# Mutating a minibinder against 2-C-methyl-D-erythritol 4-phosphate cytidylyltransferase

The target is 2-C-methyl-D-erythritol 4-phosphate cytidylyltransferase from Thermotogaceae, an enzyme of isoprenoid precursor synthesis. The site combines loops bearing charged and hydrophobic side chains with a helix where a phenylalanine lies among acidic residues.

Target sequence: MVYAIILAGGNSQRFKRRVPKQFIDLAGKPLLLWSLLTFSRIKDFKELIVVLPKGWFEFGKDTVLSHLEDERLQFVAGGSTRTDSLLKALAFVREKYGVKDEDIAVTHDAARPFVRSEHIVSSIKTCENCSAVTLALPVIDTIAICEKDRIVSLTDRRRTFVVQTPQTFKIKTFLELFERLTEEQRSALTDATGVFVMNNVPVSILEGDPRNIKVTTQLDLVMAEAIARSLSE

Starting 79-residue minibinder: MTRRVRLRLYNPRTGEERVIEVDVDDDNTAPVDPREVDPSQLLARPTGPDDDGDDDDGWIAVLLQRDERGRARLKLYEQ

The predicted pose of the binder on its target:
């Protein structure tokens, strides 16, 4: 079975007066609704799991339900970290359905409104034949590794990529590999691919999309408004 | 049972504020004129004559909703 997990549980990305960014309006609807609506058009998903911040759980649930009617919608309270929120969504799946070897999770940041359905479908298809896949793009700028206020090395741009979501993986494999990680390794995780990489398990790459931006700052929201307007034309 | 409350609404996108008076029902919803409330006004605080609105604390989430008959209601998410 294939499950969608929309990660909207973050408390670290807040606009003025501590409003979580996923609820801020983008061109007429809340930021999280853009990607969620795209996911809702895909028939492959058994469940559409939306992870919401604990302190905004009822608000977030009501917000989604006011814009989307889909029987597959499920709401899960998030944790203190992105990884903890992902684990809570996977625990929901395991408790309700169990987890088989072939079961796939498609995970996506709610702050990425412009994911394309073609990329979601391609990530599912690719993951049928591997343990994990992520969207990624080669870096454009030079990337430096720094210590304090000095550059200590540069990366090879031809081999350096920026990862995006969706990040899609076999659920059973993810859970088994996560159990092998030390607490230090778990605290260093920034995304789902880290679980595989730290265990030397390959992660496949699908070419991402420059328009699949992550809305983090006010400037990102200005850019997102321009992208949204160009899509309606 | 209803309570009449003066609310300062805040739009986190634009920074705009508006003051309205509403009758809040026991279920923490209030009928509103949809022309007076913007769906992007996500925060409110109860306010009095001396409140200048500069405090970052005391803001609660609000959501503009429609009831079963399509009437506009504001739901308050008090902690």
């Amino acid at each position: 079975m294939v499950y969608a997990i929309i990660l909207a549980g973050g408390n670290s990305q807040r606009f003025k007066r501590r409003v979580p960014k996923q609820f801020i309006d983008l061109a007429g609807k809340p930021l999280l609704l853009w990607s969620l609506l795209t996911f809702s058009r895909i028939k492959d998903f058994k469940e559409l799991i939306v992870v919401l911040p604990k302190g905004w759980f009822e608000f977030g649930k009501d917000t989604v339900l006011s814009h989307l009617e889909d029987e597959r919608l499920q709401f899960v309270a998030g944790g203190s970290t992105r990884t903890d929120s992902l684990l809570k969504a996977l625990a929901f799946v395991r408790e309700k359905y169990g987890v088989k070897d072939e079961d796939i999770a498609v995970t996506h940041d709610a702050a990425r409104p412009f994911v394309r359905s073609e990329h979601i479908v391609s990530s599912i298809k690719t993951c049928e034949n591997c343990s994990a896949v992520t969207l990624a793009l080669p870096v454009i700028d030079t990337i430096a590794i720094c210590e304090k206020d000095r550059i200590v090395s540069l990366t090879d741009r031809r081999r350096t990529f920026v990862v995006q979501t969706p990040q899609t993986f076999k659920i059973k494999t993810f859970l088994e590999l996560f159990e092998r990680l030390t607490e230090e390794q778990r605290s260093a995780l920034t995304d789902a691919t880290g679980v595989f990489v730290m265990n030397n398990v390959p992660v496949s790459i699908l070419e991402g999309d420059p328009r699949n931006i992550k809305v983090t700052t006010q400037l990102d929201l200005v850019m997102a408004e321009a992208i949204a307007r160009s899509l309606s034309e | 049972m209803t309570r009449r409350v003066r609310l300062r609404l805040y739009n986190p996108r634009t920074g705009e504020e508006r003051v309205i008076e509403v009758d809040v029902d026991d279920d923490n919803t209030a009928p509103v004129d949809p022309r007076e409330v913007d769906p992007s006004q996500l925060l409110a605080r109860p306010t009095g004559p001396d409140d200048d609105g500069d405090d970052d604390d005391g803001w609660i989430a609000v959501l503009l909703q429609r009831d079963e008959r399509g009437r506009a209601r504001l739901k308050l998410y008090e902690q």

Initially, binder Tyr10, Glu17, Leu43, Asp56 and Trp59 gather around the target's loop residue Arg17, while binder Ala61, Leu63 and Tyr77 cover Phe59 on the target helix. All structures and outcomes here are computed, and none is confirmed by experiment. Each mutant is made from, and compared with, the parent sequence, meaning the best design so far.

## Thr29Ser and Lys75Arg

Thr29Ser with Lys75Arg is expected to make little difference, and neither is kept. Binder position 29 has no lasting target contact with either side chain. At position 75, arginine preserves the positive charge and the salt bridge to target Asp62.

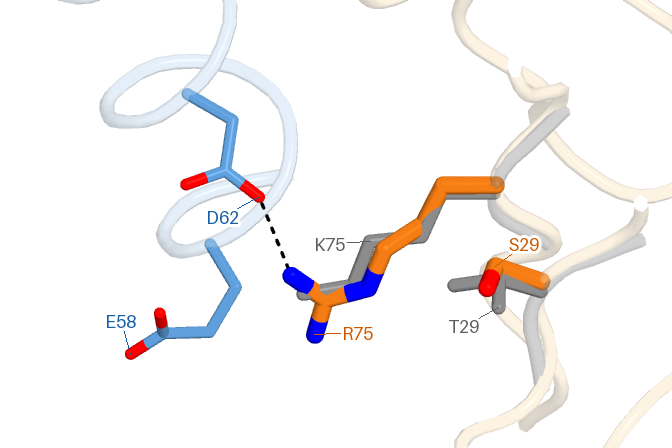
Lys75Arg and Thr29Ser, with old side chains in gray, new ones in orange, and target Glu58 and Asp62 in blue. The close-ups each come from a single predicted structure, whose polar contacts are dashed; the discussion ignores those that don't recur across predictions.

## Ser40Asp, Leu63Val and Tyr77His

Combining Ser40Asp, Leu63Val and Tyr77His is expected to hurt greatly. No reliable complex emerges, so any explanation rests on the old contacts. Smaller side chains at 63 and 77 may uncover target Phe59 and lose the tyrosine's hydrogen bond to target Asp62, while the new aspartate could repel target Asp25.

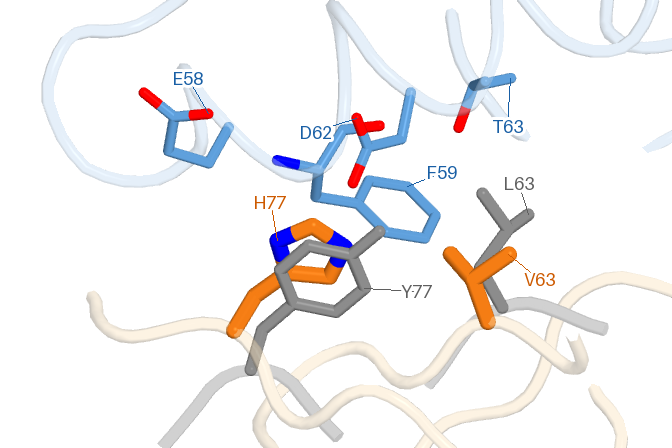
Tyr77His and Leu63Val beside target Glu58, Phe59, Asp62 and Thr63.

## Tyr10Glu and Asp56Trp

Tyr10Glu with Asp56Trp is expected to hurt. Binder Glu10 still lies against target Arg17, but tryptophan at loop position 56 gives up a salt bridge to that arginine and finds no steady partner. Binder Pro12 also loses target Val19 and Ile24, suggesting a wider disturbance.

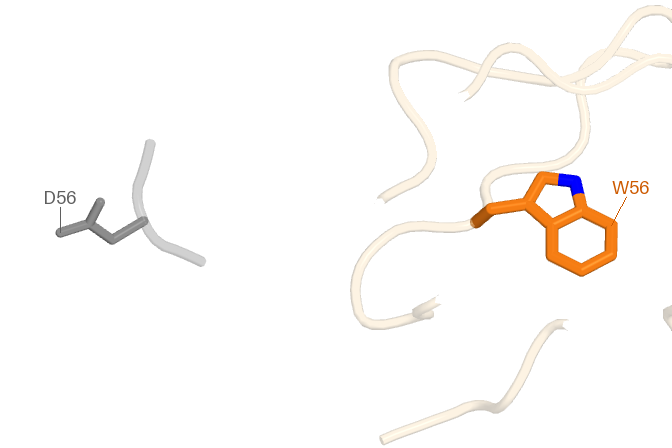
Asp56Trp, with the old binder overlaid on the new pose and no target residue near enough to draw.

## Trp59Lys and Leu63Asn

The mutations Trp59Lys and Leu63Asn are expected to hurt severely, and the binder's placement becomes uncertain. Lysine puts a like charge where an aromatic ring rests against target Arg17, and asparagine offers a polar amide to target Phe59. Either mismatch could be responsible.

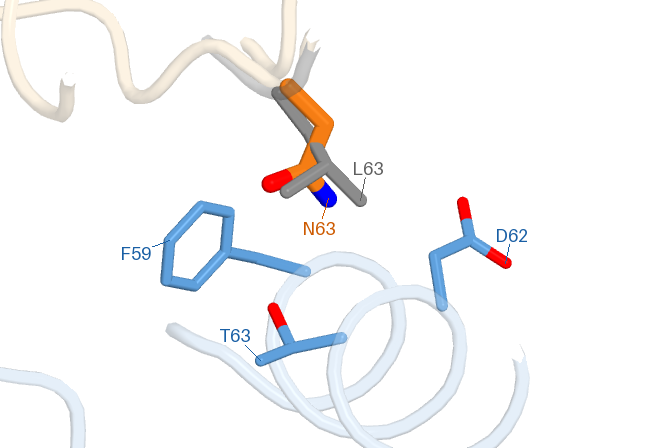
Leu63Asn with target Phe59, Asp62 and Thr63.

## Pro12Ala and Leu43Ile

Together, Pro12Ala and Leu43Ile are expected to help, and both enter the parent sequence. On the binder's fourth strand, Ile43 keeps leucine's contacts with target Arg17 and Val19 and adds target Trp56. In the binder loop, Ala12 retains target Val19 but releases Ile24, and binder Tyr10 now reaches that valine too. Isoleucine's different branching may fit this hydrophobic patch better, although the two mutations cannot be judged separately.

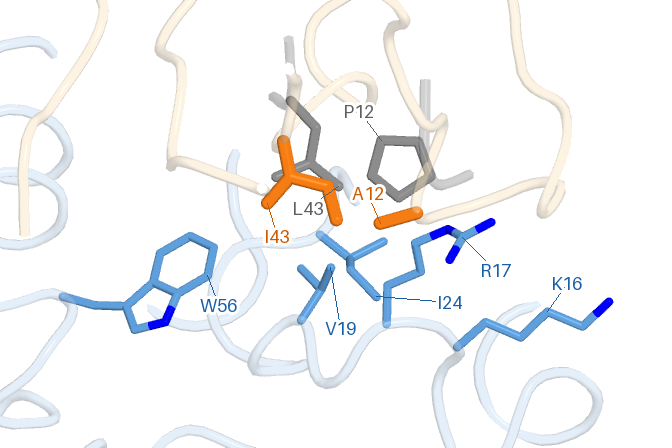
Leu43Ile and Pro12Ala among target Lys16, Arg17, Val19, Ile24 and Trp56.

## Arg13Trp and Leu63Ala

Arg13Trp plus Leu63Ala is expected to hurt badly, leaving no trustworthy pose. Binder Arg13 forms a salt bridge with target Glu225 and a hydrogen bond to the backbone of target Asp25. Tryptophan cannot supply that charge, and alanine at 63 is probably too short to cover target Phe59.

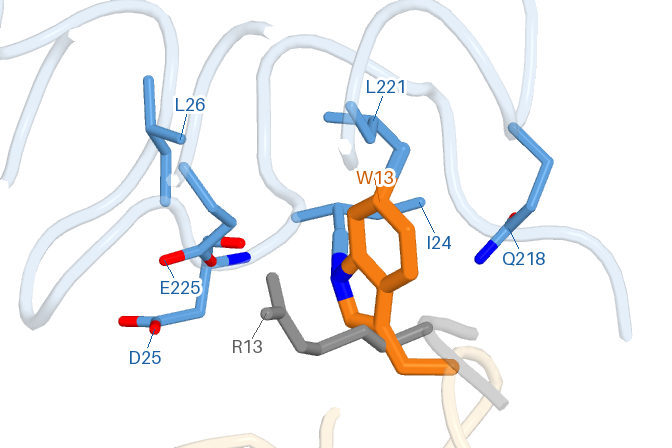
Arg13Trp near target Ile24, Asp25, Leu221 and Glu225.

## Ala12Trp and Leu63Phe

Introducing Ala12Trp and Leu63Phe is expected to hurt greatly. Both enlarge side chains that already touch the target, position 12 at Val19 and position 63 at Phe59 and Asp62. Crowding is plausible, but the modelled complex is too uncertain to show it.

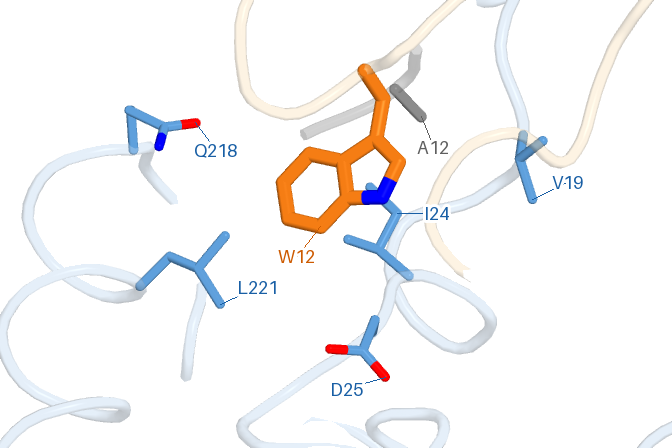
Ala12Trp with target Val19, Ile24, Asp25, Gln218 and Leu221.

## Leu42Phe and Trp59Tyr

Leu42Phe and Trp59Tyr are jointly expected to hurt a great deal, and they yield no dependable pose. Phenylalanine may be too broad for the space where binder Leu42 now meets target Phe23, while tyrosine offers target Arg17 a smaller aromatic face than tryptophan does.

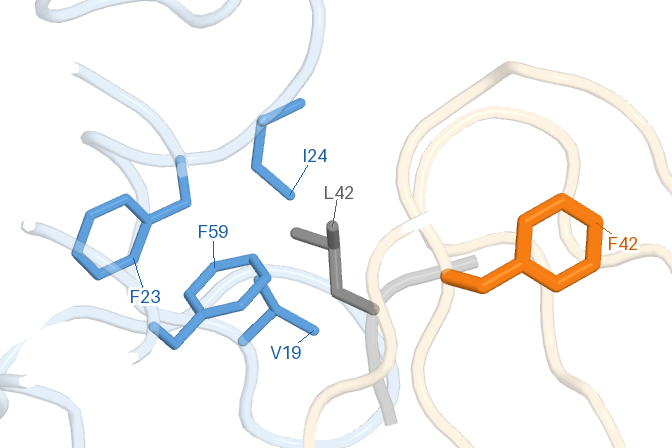
Leu42Phe among target Val19, Phe23, Ile24 and Phe59.

## Tyr10Leu, Asp54Glu and Val62Leu

The combination of Tyr10Leu, Asp54Glu and Val62Leu is expected to hurt severely. Binder Tyr10 rests against target Lys16, Arg17 and Val19, whereas leucine only grazes Arg17 and Arg18. Binder Ile43 also loses target Arg17, and binder Arg13 loses its hydrogen bond to target Asp25. Positions 54 and 62 have marginal contacts at most, making the missing ring the likeliest cause.

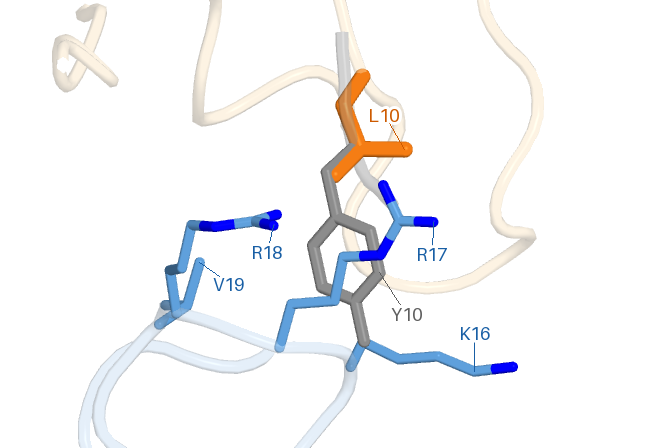
Tyr10Leu beside target Lys16, Arg17, Arg18 and Val19.

## Pro39Ala and Leu42Phe

Pairing Pro39Ala with Leu42Phe is expected to hurt badly, and the binder cannot be placed with confidence. Binder Pro39 has no stable target contact, though it may stiffen its loop. A second poor result with Leu42Phe casts suspicion on a rigid ring beside target Phe23, without isolating its effect.

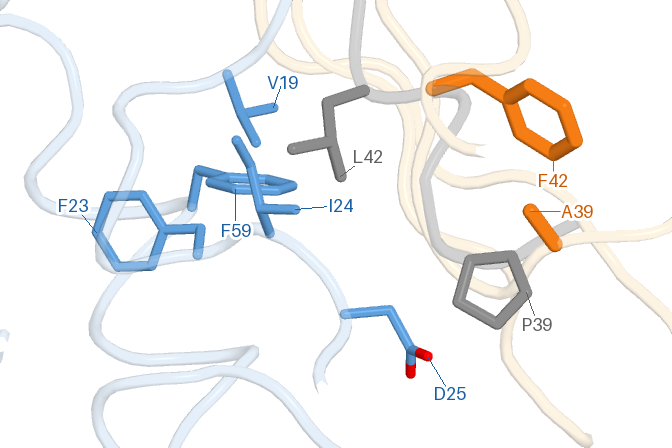
Leu42Phe and Pro39Ala with target Val19, Phe23, Ile24, Asp25 and Phe59.

## Leu63Ile and Gln79Leu

Leu63Ile with Gln79Leu is expected to hurt greatly. The local contacts do not explain this: binder Ile63 keeps target Phe59 and Asp62 and adds Thr63, while binder Leu79 gains target Trp56. Elsewhere, however, binder Tyr10 loses its packing against target Lys16, Arg17 and Val19, so the local gains may come with a shift of the whole binder.

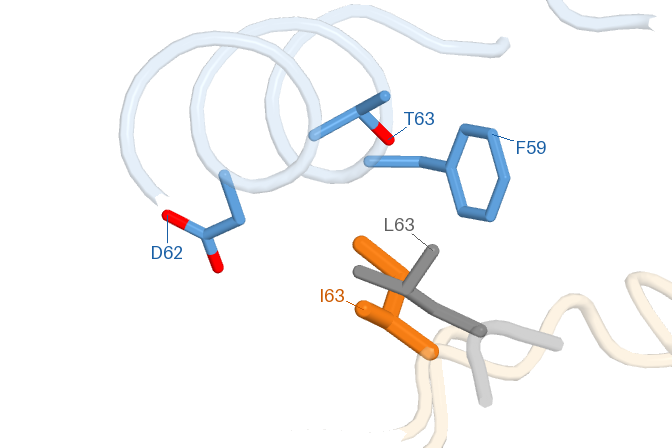
Leu63Ile beside target Phe59, Asp62 and Thr63.

## Ile43Tyr, Trp59Asp and Gln79Val

Taken together, Ile43Tyr, Trp59Asp and Gln79Val are expected to hurt. Binder Tyr43 keeps target Arg17 but loses Val19 and Trp56. Binder Asp59, despite its complementary charge, only brushes target Lys16 and Arg17, and the salt bridge from binder Asp56 disappears. Binder Val79 reaches target Trp56, apparently without making up the loss.

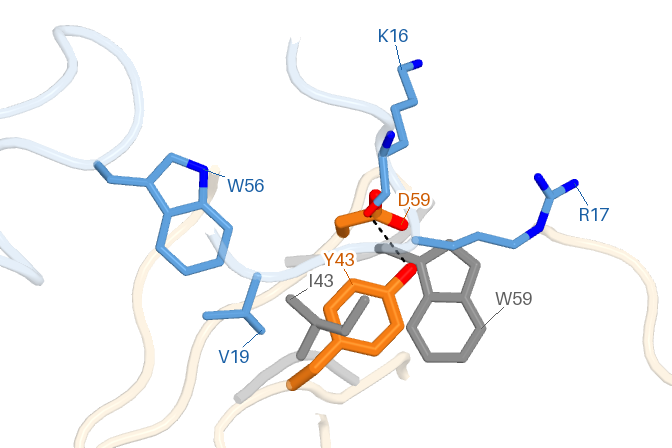
Ile43Tyr and Trp59Asp with target Lys16, Arg17, Val19 and Trp56.

## Gln41Ser, Leu42Lys and Gln65Leu

Combining Gln41Ser, Leu42Lys and Gln65Leu is expected to help, and this mutant becomes the parent sequence. Binder position 42 trades target Phe23 for packing against Val19 and Phe59 and a salt bridge to Asp25. Lysine seems suited to this mixed surface because its hydrocarbon stem can pack while its charged tip reaches the acid.

Binder Ser40 also gains a hydrogen bond to target Asp25, although binder Tyr10 loses target Val19. Binder Ser41 makes no steady contact and Leu65 only skims target Ser66, so lysine is the probable, though unproven, contributor.

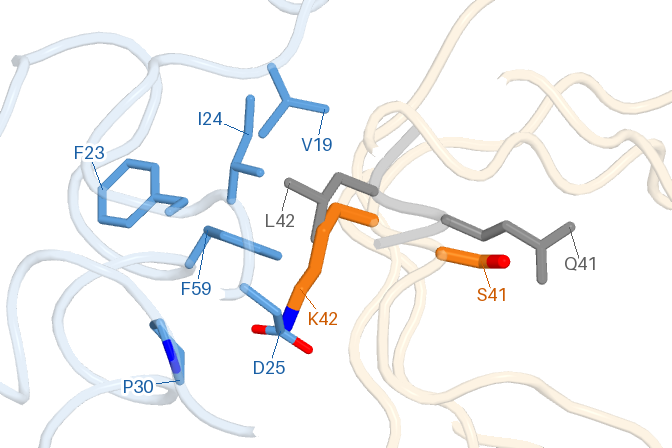
Leu42Lys and Gln41Ser near target Val19, Phe23, Asp25 and Phe59.

## Lys42Arg and Tyr77Asp

Lys42Arg plus Tyr77Asp is expected to hurt severely, with no credible pose resulting. Arginine preserves the charge at 42, though with a bulkier tip. Aspartate at 77 is the stronger suspect, since it removes a ring from target Phe59 and brings negative charge toward target Glu58 and Asp62.

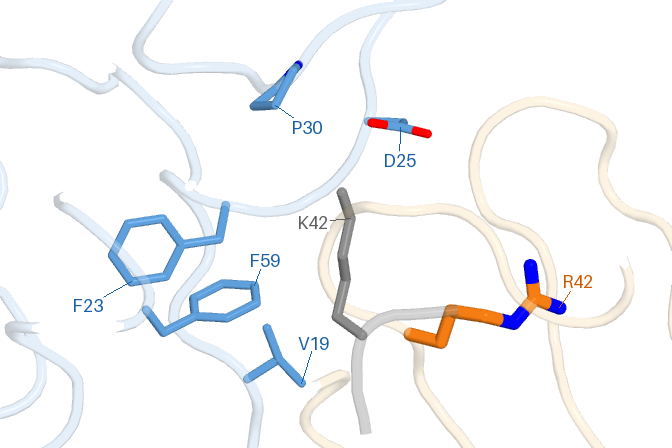
Lys42Arg among target Val19, Phe23, Asp25, Pro30 and Phe59.

## Ser40Phe and Val62Ile

The mutations Ser40Phe and Val62Ile are expected to hurt a great deal. Binder Phe40 still lies against target Asp25 but cannot donate serine's hydrogen bond, and binder Ile43 loses target Val19. Position 62 only grazes target Phe59 either way, which points toward the nonpolar ring beside a carboxylate as the problem.

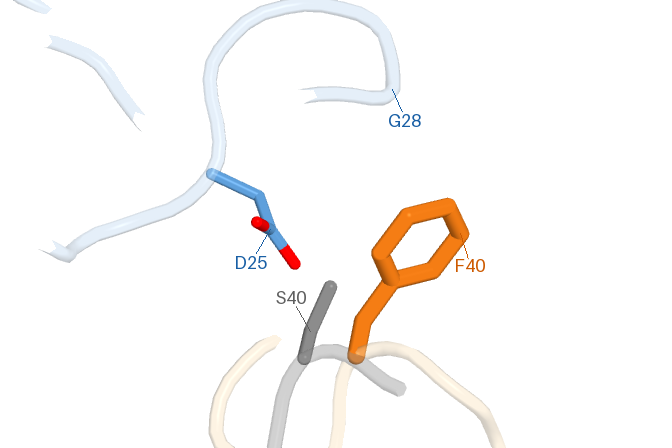
Ser40Phe beside target Asp25 and Gly28.

## Pro46Val and Ile60Val

Pro46Val with Ile60Val is expected to help, and both join the parent sequence. The effect appears indirect: before and after, binder position 46 has no steady target contact and position 60 only brushes target Phe15. However, binder Ile43 gains target Phe15 and Lys16, and binder Trp59 also meets that phenylalanine, while binder Ser40 packs less against target Asp25. Valine suits a strand better than proline does, so the sheet may settle closer to the target loop.

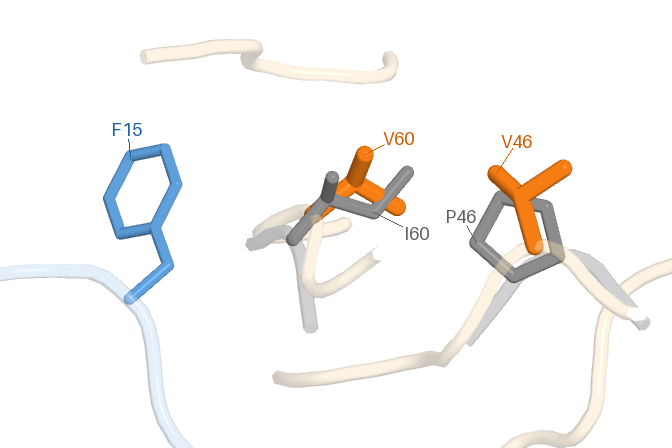
Ile60Val and Pro46Val with target Phe15.

## Tyr10Gln and Leu63Val

Introducing Tyr10Gln and Leu63Val is expected to hurt badly. Binder Gln10 lacks tyrosine's contact with target Arg17, and the shorter Val63 keeps target Phe59 but loses Asp62. Binder Ile43 also parts from target Phe15, Lys16 and Val19, suggesting a looser fit to both loop and helix.

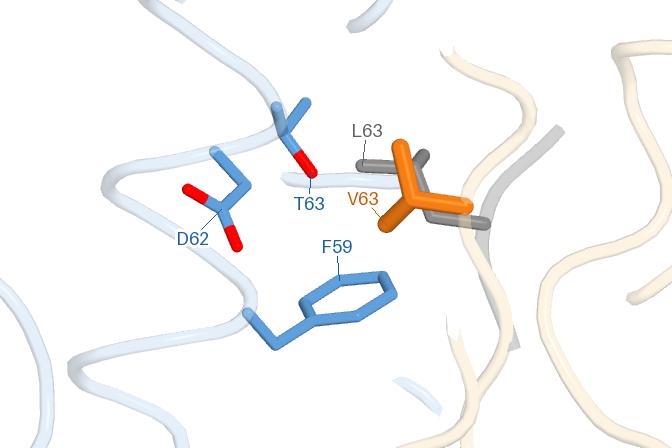
Leu63Val near target Phe59, Asp62 and Thr63.

## Glu17Asp and Ala61Asp

Together, Glu17Asp and Ala61Asp are expected to hurt greatly. The shorter acid at binder position 17 loses its salt bridge to target Arg17. Binder Ala61 nestles among target Phe15, Trp56 and Phe59; aspartate there hydrogen-bonds to Trp56 and keeps Phe59 but loses Phe15. Burying a charge among these rings probably costs more than the new bond returns.

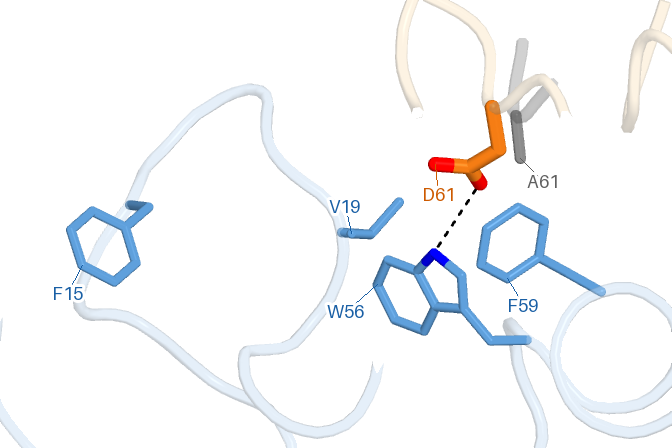
Ala61Asp among target Phe15, Val19, Trp56 and Phe59.

## The resulting design

The best design carries Pro12Ala, Gln41Ser, Leu42Lys, Leu43Ile, Pro46Val, Ile60Val and Gln65Leu. Together they are expected to help greatly relative to the starting binder, and the interface is predicted with confidence.

Final sequence: MTRRVRLRLYNARTGEERVIEVDVDDDNTAPVDPREVDPSSKIARVTGPDDDGDDDDGWVAVLLLRDERGRARLKLYEQ

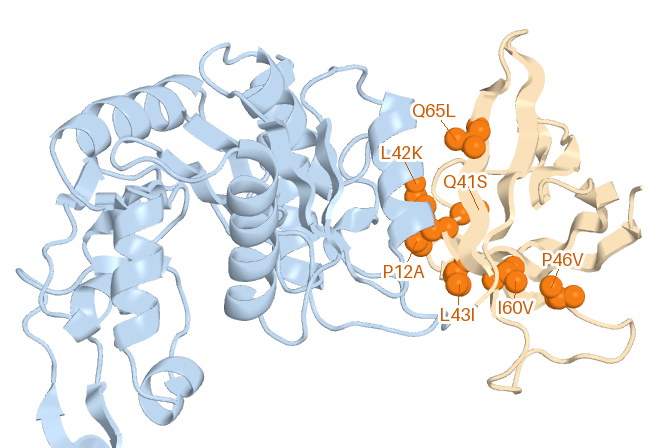
The whole complex, with the target in pale blue, the binder in pale orange and the side chains that differ from the start as orange spheres.

## What this target wants from a binder

Along the target loop from Phe15 to Val19, the predictions favor aromatic side chains at binder positions 10 and 59, a small residue at 12 and isoleucine at 43. They also favor glutamate at 17, long enough to pair with target Arg17. Valines at 46 and 60 appear to support this face indirectly, and binder Gln79 adds hydrogen bonds to target Arg14 and the Phe15 backbone.

Around target Phe59 and Asp62, the favored binder residues are a small nonpolar Ala61, Leu63, a hydrogen-bonding Tyr77 and either lysine or arginine at 75. Near target Asp25, they are serine at 40 and lysine at 42.

The predictions disfavor bulky rings at binder positions 12, 40, 42 and 43, acids at 59, 61 and 77, and loss of the ring at 10. Every mutant that replaces Leu63 fares far worse, whether the new side chain is smaller, larger, polar or differently branched. Because the mutations always come in groups, each preference remains an inference, firmest where several mutants agree.